A binder for this site on a rosid RING-type E3 ubiquitin transferase had to meet two kinds of chemistry at once. Nonpolar side chains, which favor burial, lay among charged groups that give up water only at a cost.

The target sequence: MERQKVMERGEKADVSSSSNGGGEVDVVAEMMDVIEAVGLYVGYRRTQRKECLNLVRRLKLLLPLLEEIKEIGNYKSVSSEALKTSLVNLDKALLGAKKLLKKCSCGSKIYLAMESEAVMSSFHAVYDKLNQALDDLPYDELGISVEVKEQVSLLLL

The starting minibinder, 81 residues long: SLLEALENKLEILEDQEYALNELLYGEDDDPFEFEEDMSEEEKEEYKKELKEKIKIALIKNLIKQEIVKKLIKKAKEAIAQ

A model of the two together, with the target as the first chain:
Amino acid sequence: MERQKVMERGEKADVSSSSNGGGEVDVVAEMMDVIEAVGLYVGYRRTQRKECLNLVRRLKLLLPLLEEIKEIGNYKSVSSEALKTSLVNLDKALLGAKKLLKKCSCGSKIYLAMESEAVMSSFHAVYDKLNQALDDLPYDELGISVEVKEQVSLLLL
Amino acid sequence: SLLEALENKLEILEDQEYALNELLYGEDDDPFEFEEDMSEEEKEEYKKELKEKIKIALIKNLIKQEIVKKLIKKAKEAIAQ
Repeated sequence: MERQKVMERGEKADVSSSSNGGGEVDVVAEMMDVIEAVGLYVGYRRTQRKECLNLVRRLKLLLPLLEEIKEIGNYKSVSSEALKTSLVNLDKALLGAKKLLKKCSCGSKIYLAMESEAVMSSFHAVYDKLNQALDDLPYDELGISVEVKEQVSLLLL
Repeated sequence: SLLEALENKLEILEDQEYALNELLYGEDDDPFEFEEDMSEEEKEEYKKELKEKIKIALIKNLIKQEIVKKLIKKAKEAIAQ
């Protein structure tokens, strides 16, 4: 009920200096938000529906990896330039996937029907970028669990 | 397998053919997306231009389907040997 009672002090208390200072944690949180957002897209055009659903499924399987990377960033382990570069590349690949999925959900019906082969090439390009970014992550340096590494390896198939 | 890849390609082409025909001959409702400022004359010219491109794409699609069907036939004959 009352605004007085739940002034959202919890939300305002979050500015009480318990903040996450690292930009890398913010990037990982953004990546998880992107995956959640694409999971809400509906109405994929017929010519791309199967590939869109497959891509969304594969992206969601990245969430355990991102959660582990986020937790490791909370240890305040010193991030290397290799990790920063890998996360930027992964972020770019995820944004590319989001752009493609949004095009297939909300884009021109005419273009998607007429250029379906070009759109399929865009899916291949997105998979290539995702796979390269995932291959470039420093899993051992991060201490990513064997379970998550195996899960990611299955995604690359 | 090569046969599986060819059959998937044919399915994509058949879905495309269906979508292109729906754009040309489908519902009474116009499936074309227009900019907000377009006059009725601009809409009609845009639609005419797009339909011509869609017809060309449909011809190309049908040619690709025939090629893929021939490749599927050859792949099945190779397996049967």

All structures and binding outcomes here were computed, not measured. Each design mutated the best binder so far, called the template. Residues are the binder's unless assigned to the target.

The first design was D15->K/L50->F. In helix 1, D15 formed a salt bridge with target R46, while L50 in helix 2 packed on target I110. The prediction flagged a large affinity loss, with no reliable binding pose. Lysine may have repelled the arginine, or phenylalanine may have crowded the isoleucine.

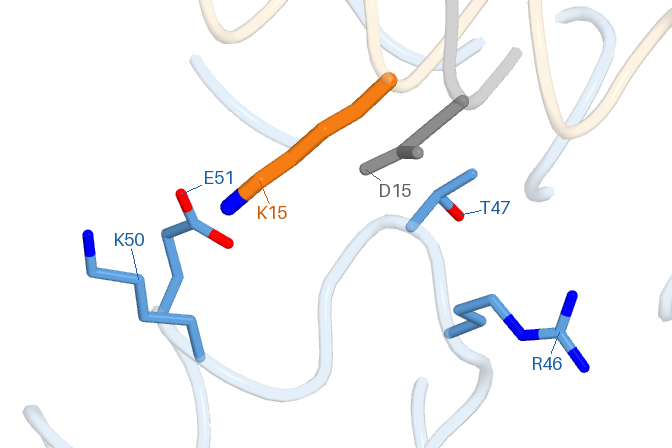
D15->K near target R46, T47, K50 and E51, with the old side chain gray, the new one orange and target residues blue. The close-ups each come from a single predicted structure, whose polar contacts are dashed; the text follows the consensus of the predictions, so the two can differ.

N8->E/L23->I altered helix 1, where N8 had no steady contact and L23 rested on target I110. Against the template, it was predicted to bind better, and it became the new template. I23 kept the contact, perhaps with a better fit. E8 lay near the like-charged target E51, so the contacts did not readily explain the gain.

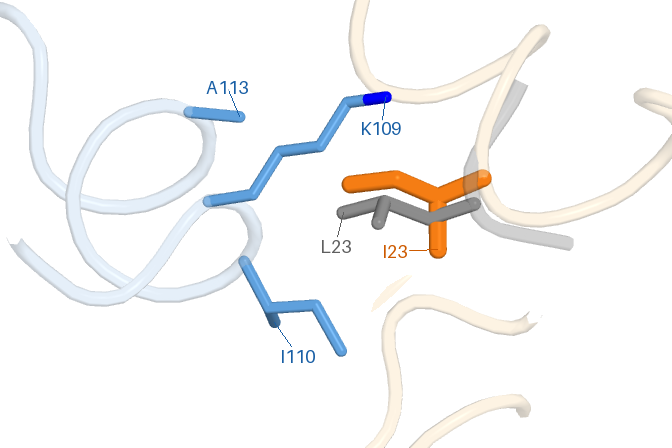
L23->I beside target K109, I110 and A113.

E8->H/D15->Y replaced the glutamate near target E51 and an aspartate that now packed on target T47. The model expected diminished binding. H8 only grazed target E51, M120 and H124, while Y15 still met the threonine. Removing two acids near the target's basic R46 and K50 may have outweighed any relief of repulsion.

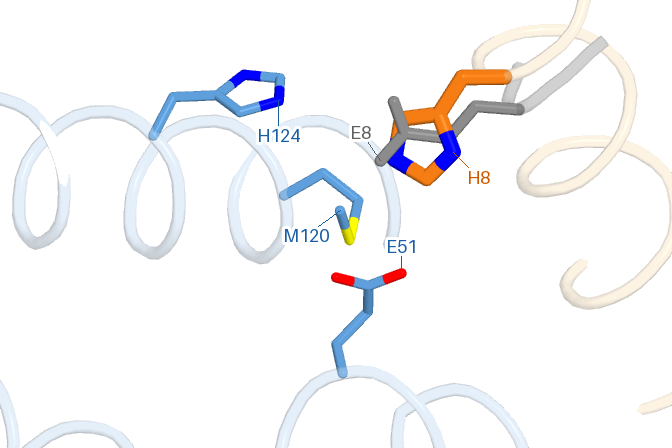
E8->H near target E51, M120 and H124.

Next came Q16->K/F32->Y. Q16 hydrogen-bonded to the target backbone at A113 and M114 and packed on target S116; the loop residue F32 lay against target I110. The pair was classed as roughly neutral for predicted affinity, and the template stood. K16 kept the backbone bond to target M114 and Y32 kept the ring contact, so both apparently did much of their predecessors' work.

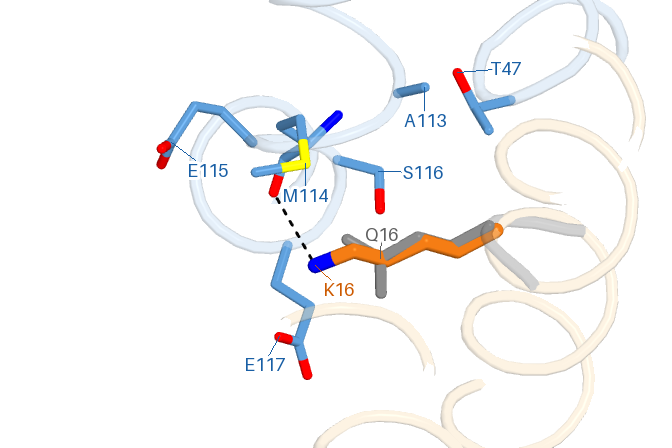
Q16->K beside target T47 and A113 through E117.

I12->V/I54->S shortened two side chains: I12 in helix 1, on target S116 and M120, and I54 in helix 2, on target M114. A large affinity loss was forecast, and no dependable complex emerged. Serine, being small and polar, plausibly left the methionine poorly covered, though either mutation could have contributed.

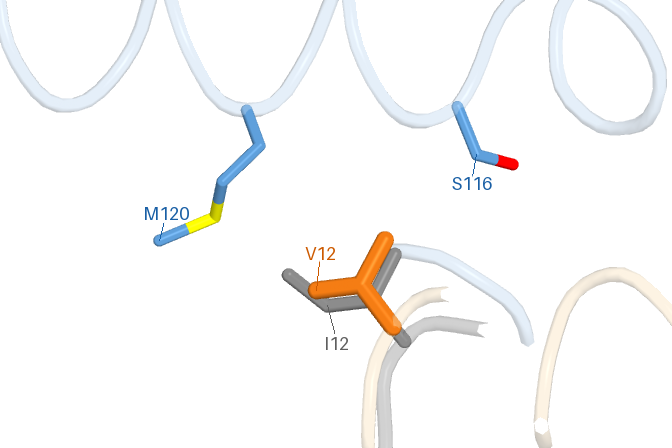
I12->V beside target S116 and M120.

I12->V/Y18->A paired the same valine with removal of a helix 1 ring that leaned on target R46. This design was predicted to bind better and became the template. A18 made no steady contact, but V12 packed on target S116, E117 and M120, and E8 gained a hydrogen bond to target H124. Valine was thus acceptable, pointing to I54->S as the likelier cause of the preceding loss.

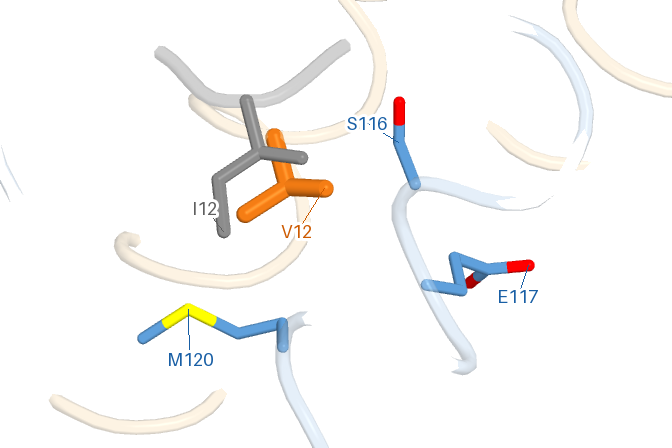
I12->V against target S116, E117 and M120.

E11->R/L20->K/F32->I changed a salt bridge to target K50, a leucine on target A113 and M114, and the ring on target I110. The model expected greatly diminished binding and could not place the binder confidently. Reversing a paired charge and pressing lysine onto a nonpolar patch were both plausible causes.

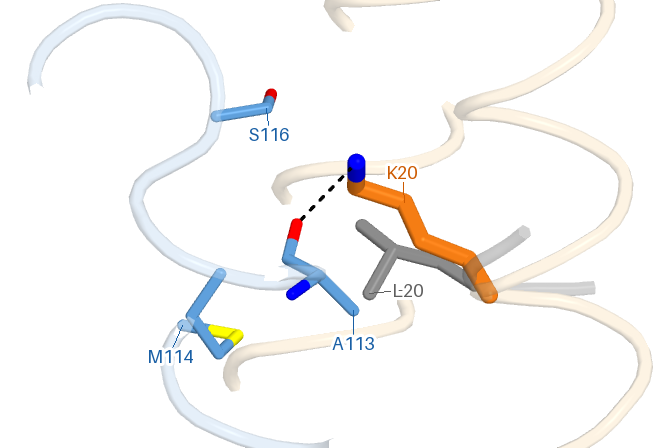
L20->K near target A113, M114 and S116.

E8->R/L20->P replaced that same leucine and the glutamate touching target M120 and H124. The prediction classed it as strongly affinity-reducing, with no trustworthy pose. Proline lacks the amide hydrogen that a helix needs and may have distorted helix 1, while arginine could have disrupted the histidine contact.

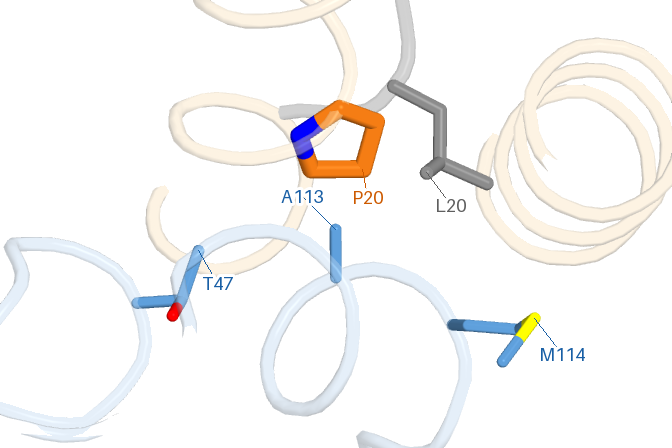
L20->P near target T47, A113 and M114.

E8->I/Q16->L made two hydrogen-bonding positions nonpolar: E8, bonded to target H124, and Q16, bonded to the target backbone. A large drop in affinity was predicted. I8 had no steady partner, L16 packed on target T47 and A113, and V12 lost all its contacts. Residues 11, 15 and 18 gained packing near target R46 and K50, suggesting that the helix had shifted.

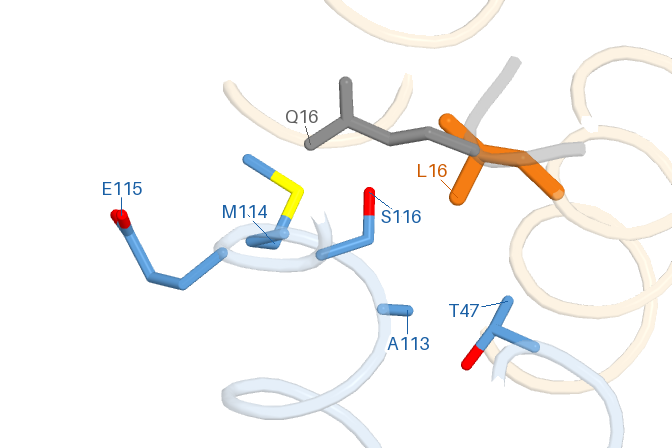
Q16->L beside target T47 and A113 through S116.

In P31->A/L50->M, the loop proline had only brushed target K109 and I110, and L50 packed on the latter. Predicted binding surpassed the template's, so both mutations were carried forward. A31 settled on target K109 and M50 reached both target I110 and Y111, although L20 lost target M114. A freer loop or methionine's flexible reach may have improved the fit.

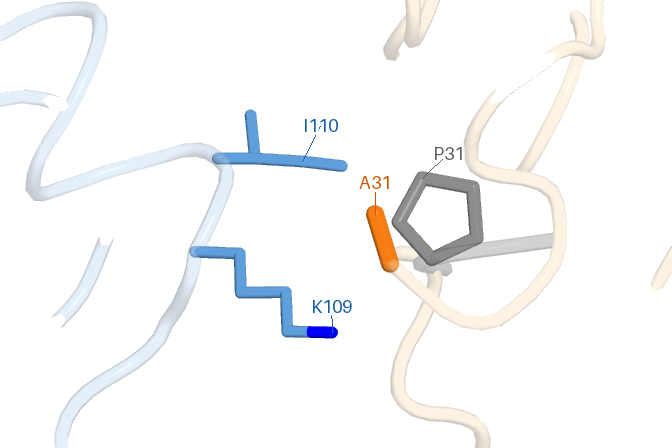
P31->A beside target K109 and I110.

E8->L/D30->H removed the glutamate on target M120 and H124 and a loop aspartate that skimmed target K109. The model expected much weaker binding. Neither new residue held a steady contact, and V12 left target S116 and M120. As with isoleucine at position 8, losing the hydrogen bond may have loosened this end of helix 1.

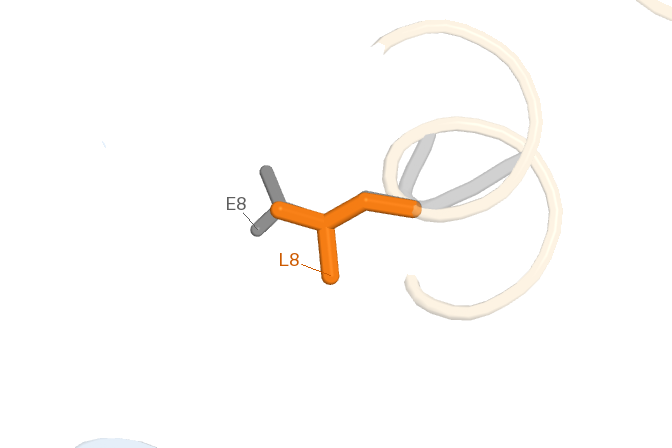
E8->L, with the old binder laid onto the new pose and no target residue close enough to draw.

Q16->Y/I23->R exchanged the backbone-bonding glutamine and the isoleucine on target I110. Its computed class was strongly affinity-reducing, and its pose was unresolved. The ring may have been too bulky beside the target backbone, and arginine brought charge to a nonpolar contact.

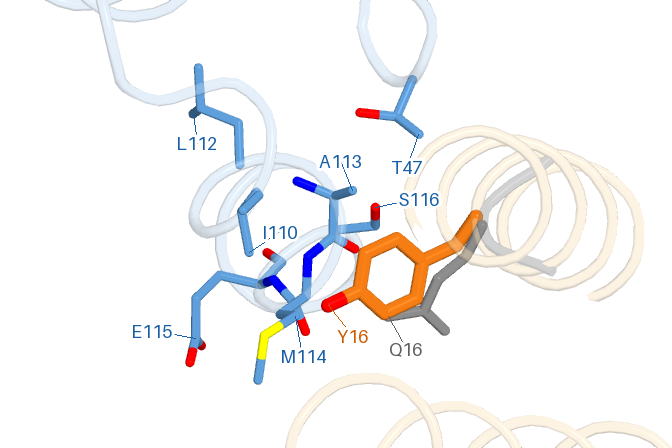
Q16->Y, laid onto the template's pose, near target T47, I110 and L112 through S116.

K9->R/D30->E/N61->S was conservative throughout. K9 in helix 1 formed a salt bridge with target E117, D30 grazed target K109, and N61 in helix 2 had no steady contact. The prediction signaled an affinity gain, making this the template. R9 kept the bridge, E30 and S61 held no steady contacts, A19 met target R46, and L20 regained target M114. Arginine's broader charged group may have helped, but its effect was not isolated.

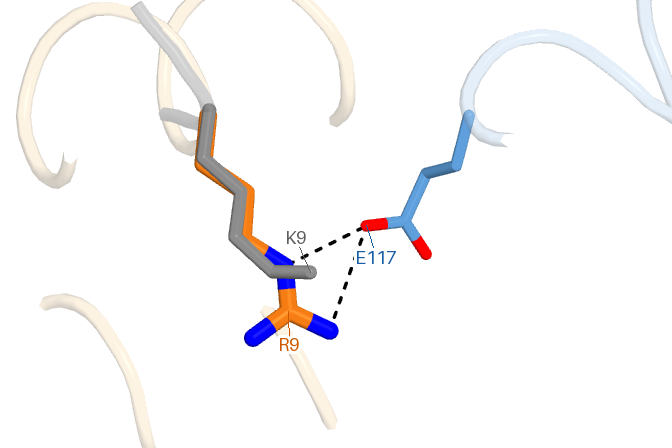
K9->R beside target E117.

Q16->L/A19->Q/F32->Y altered the glutamine at the target backbone, the helix 1 alanine on target R46 and the ring on target I110. It was predicted to bind far worse than the template, with no credible pose. Y32 had been tolerated earlier, whereas L16 had already accompanied a large loss, making leucine the leading suspect.

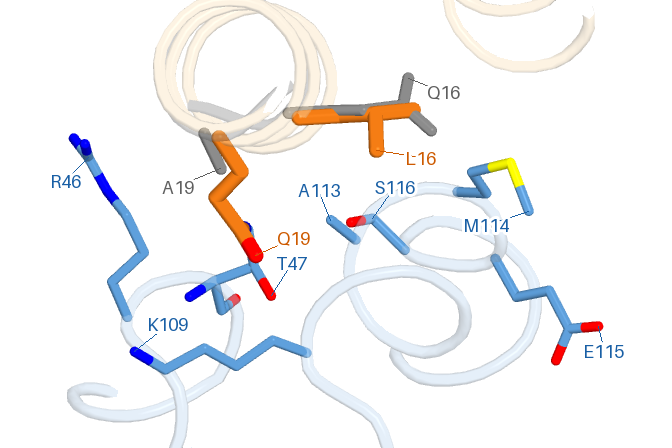
Q16->L and A19->Q, laid onto the template's pose, near target R46, T47, K109 and A113 through S116.

In E11->N/K53->R, E11 had paired with target K50, and K53 in helix 2 had scarcely reached target M114. The model expected essentially unaltered binding, and the template stayed. N11 lost the salt bridge, while R53 hydrogen-bonded to target Y111. The two changes may have canceled, or both mattered little.

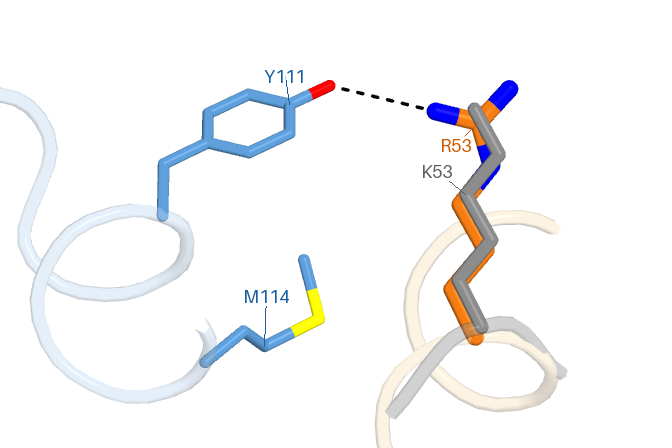
K53->R near target Y111 and M114.

A18->G/A19->E changed neighboring alanines, the first grazing target R46 and the second packing on it. The pair was classed as about neutral for predicted affinity and was not kept. E19 formed a salt bridge with the arginine and also packed on target T47 and A113. Glycine's poor helix propensity may have offset any benefit.

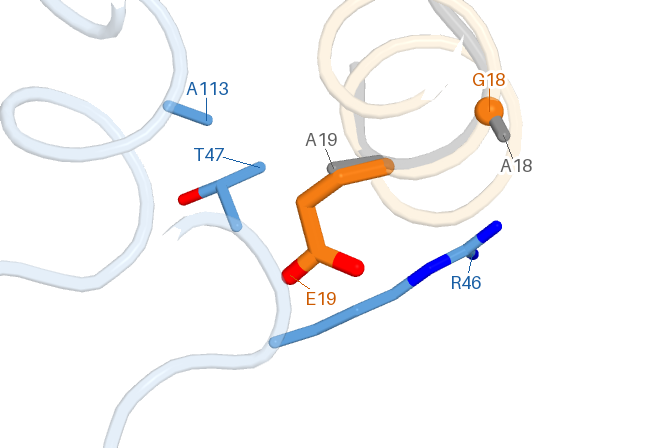
A18->G and A19->E near target R46, T47 and A113.

Q16->M/F32->Y again varied the glutamine bonded to the target backbone and the ring on target I110. Little change in affinity was forecast, leaving the template in place. M16 packed on target M114 and S116 without those hydrogen bonds, Y32 kept its contact, and E33 gained a salt bridge to target R45. A slender, flexible shape therefore seemed more important than polarity at position 16.

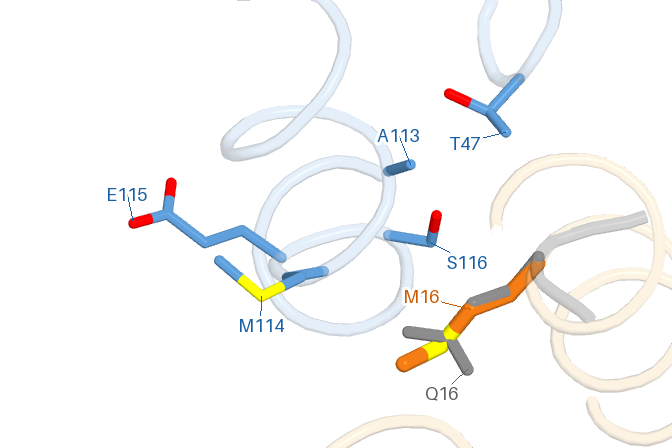
Q16->M beside target T47 and A113 through S116.

The best design overall was the template completed by K9->R/D30->E/N61->S, which also carried N8->E/L23->I, I12->V/Y18->A and P31->A/L50->M. It had a confidently modelled interface and was predicted to bind far better than the starting minibinder.

Its sequence: SLLEALEERLEVLEDQEAALNEILYGEDDEAFEFEEDMSEEEKEEYKKEMKEKIKIALIKSLIKQEIVKKLIKKAKEAIAQ

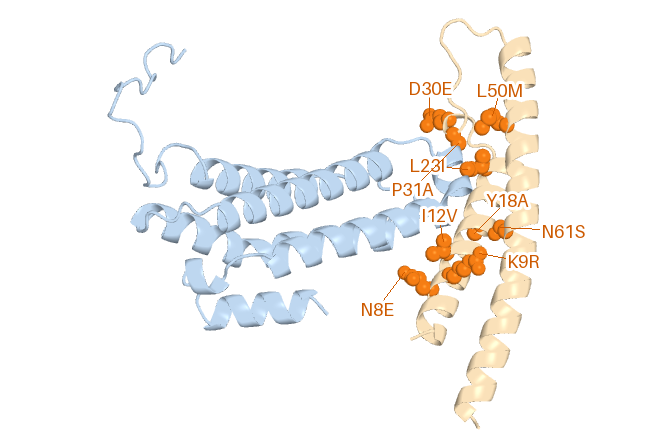
The final complex, with the target pale blue, the binder pale orange and side chains that differ from the start as orange spheres.

Mutations always came in groups, so individual preferences remained inferences. The predictions favored nonpolar cover for target I110, A113 and M114, supplied by L20, I23, M50, I54 and an aromatic ring at 32, with V12 on target M120. Position 16 suited a slender side chain: glutamine, or lysine or methionine alongside Y32. Around this core they favored E8 at target H124, a base at 9 facing target E117, and acids such as D15 and E22 facing target R46. The ring at 18 and the salt bridge at 11 appeared dispensable. The predictions weighed against charge at 20 or 23, proline within helix 1, serine at 54, leucine or tyrosine at 16, replacing E8, and basic residues opposite target R46 and K50.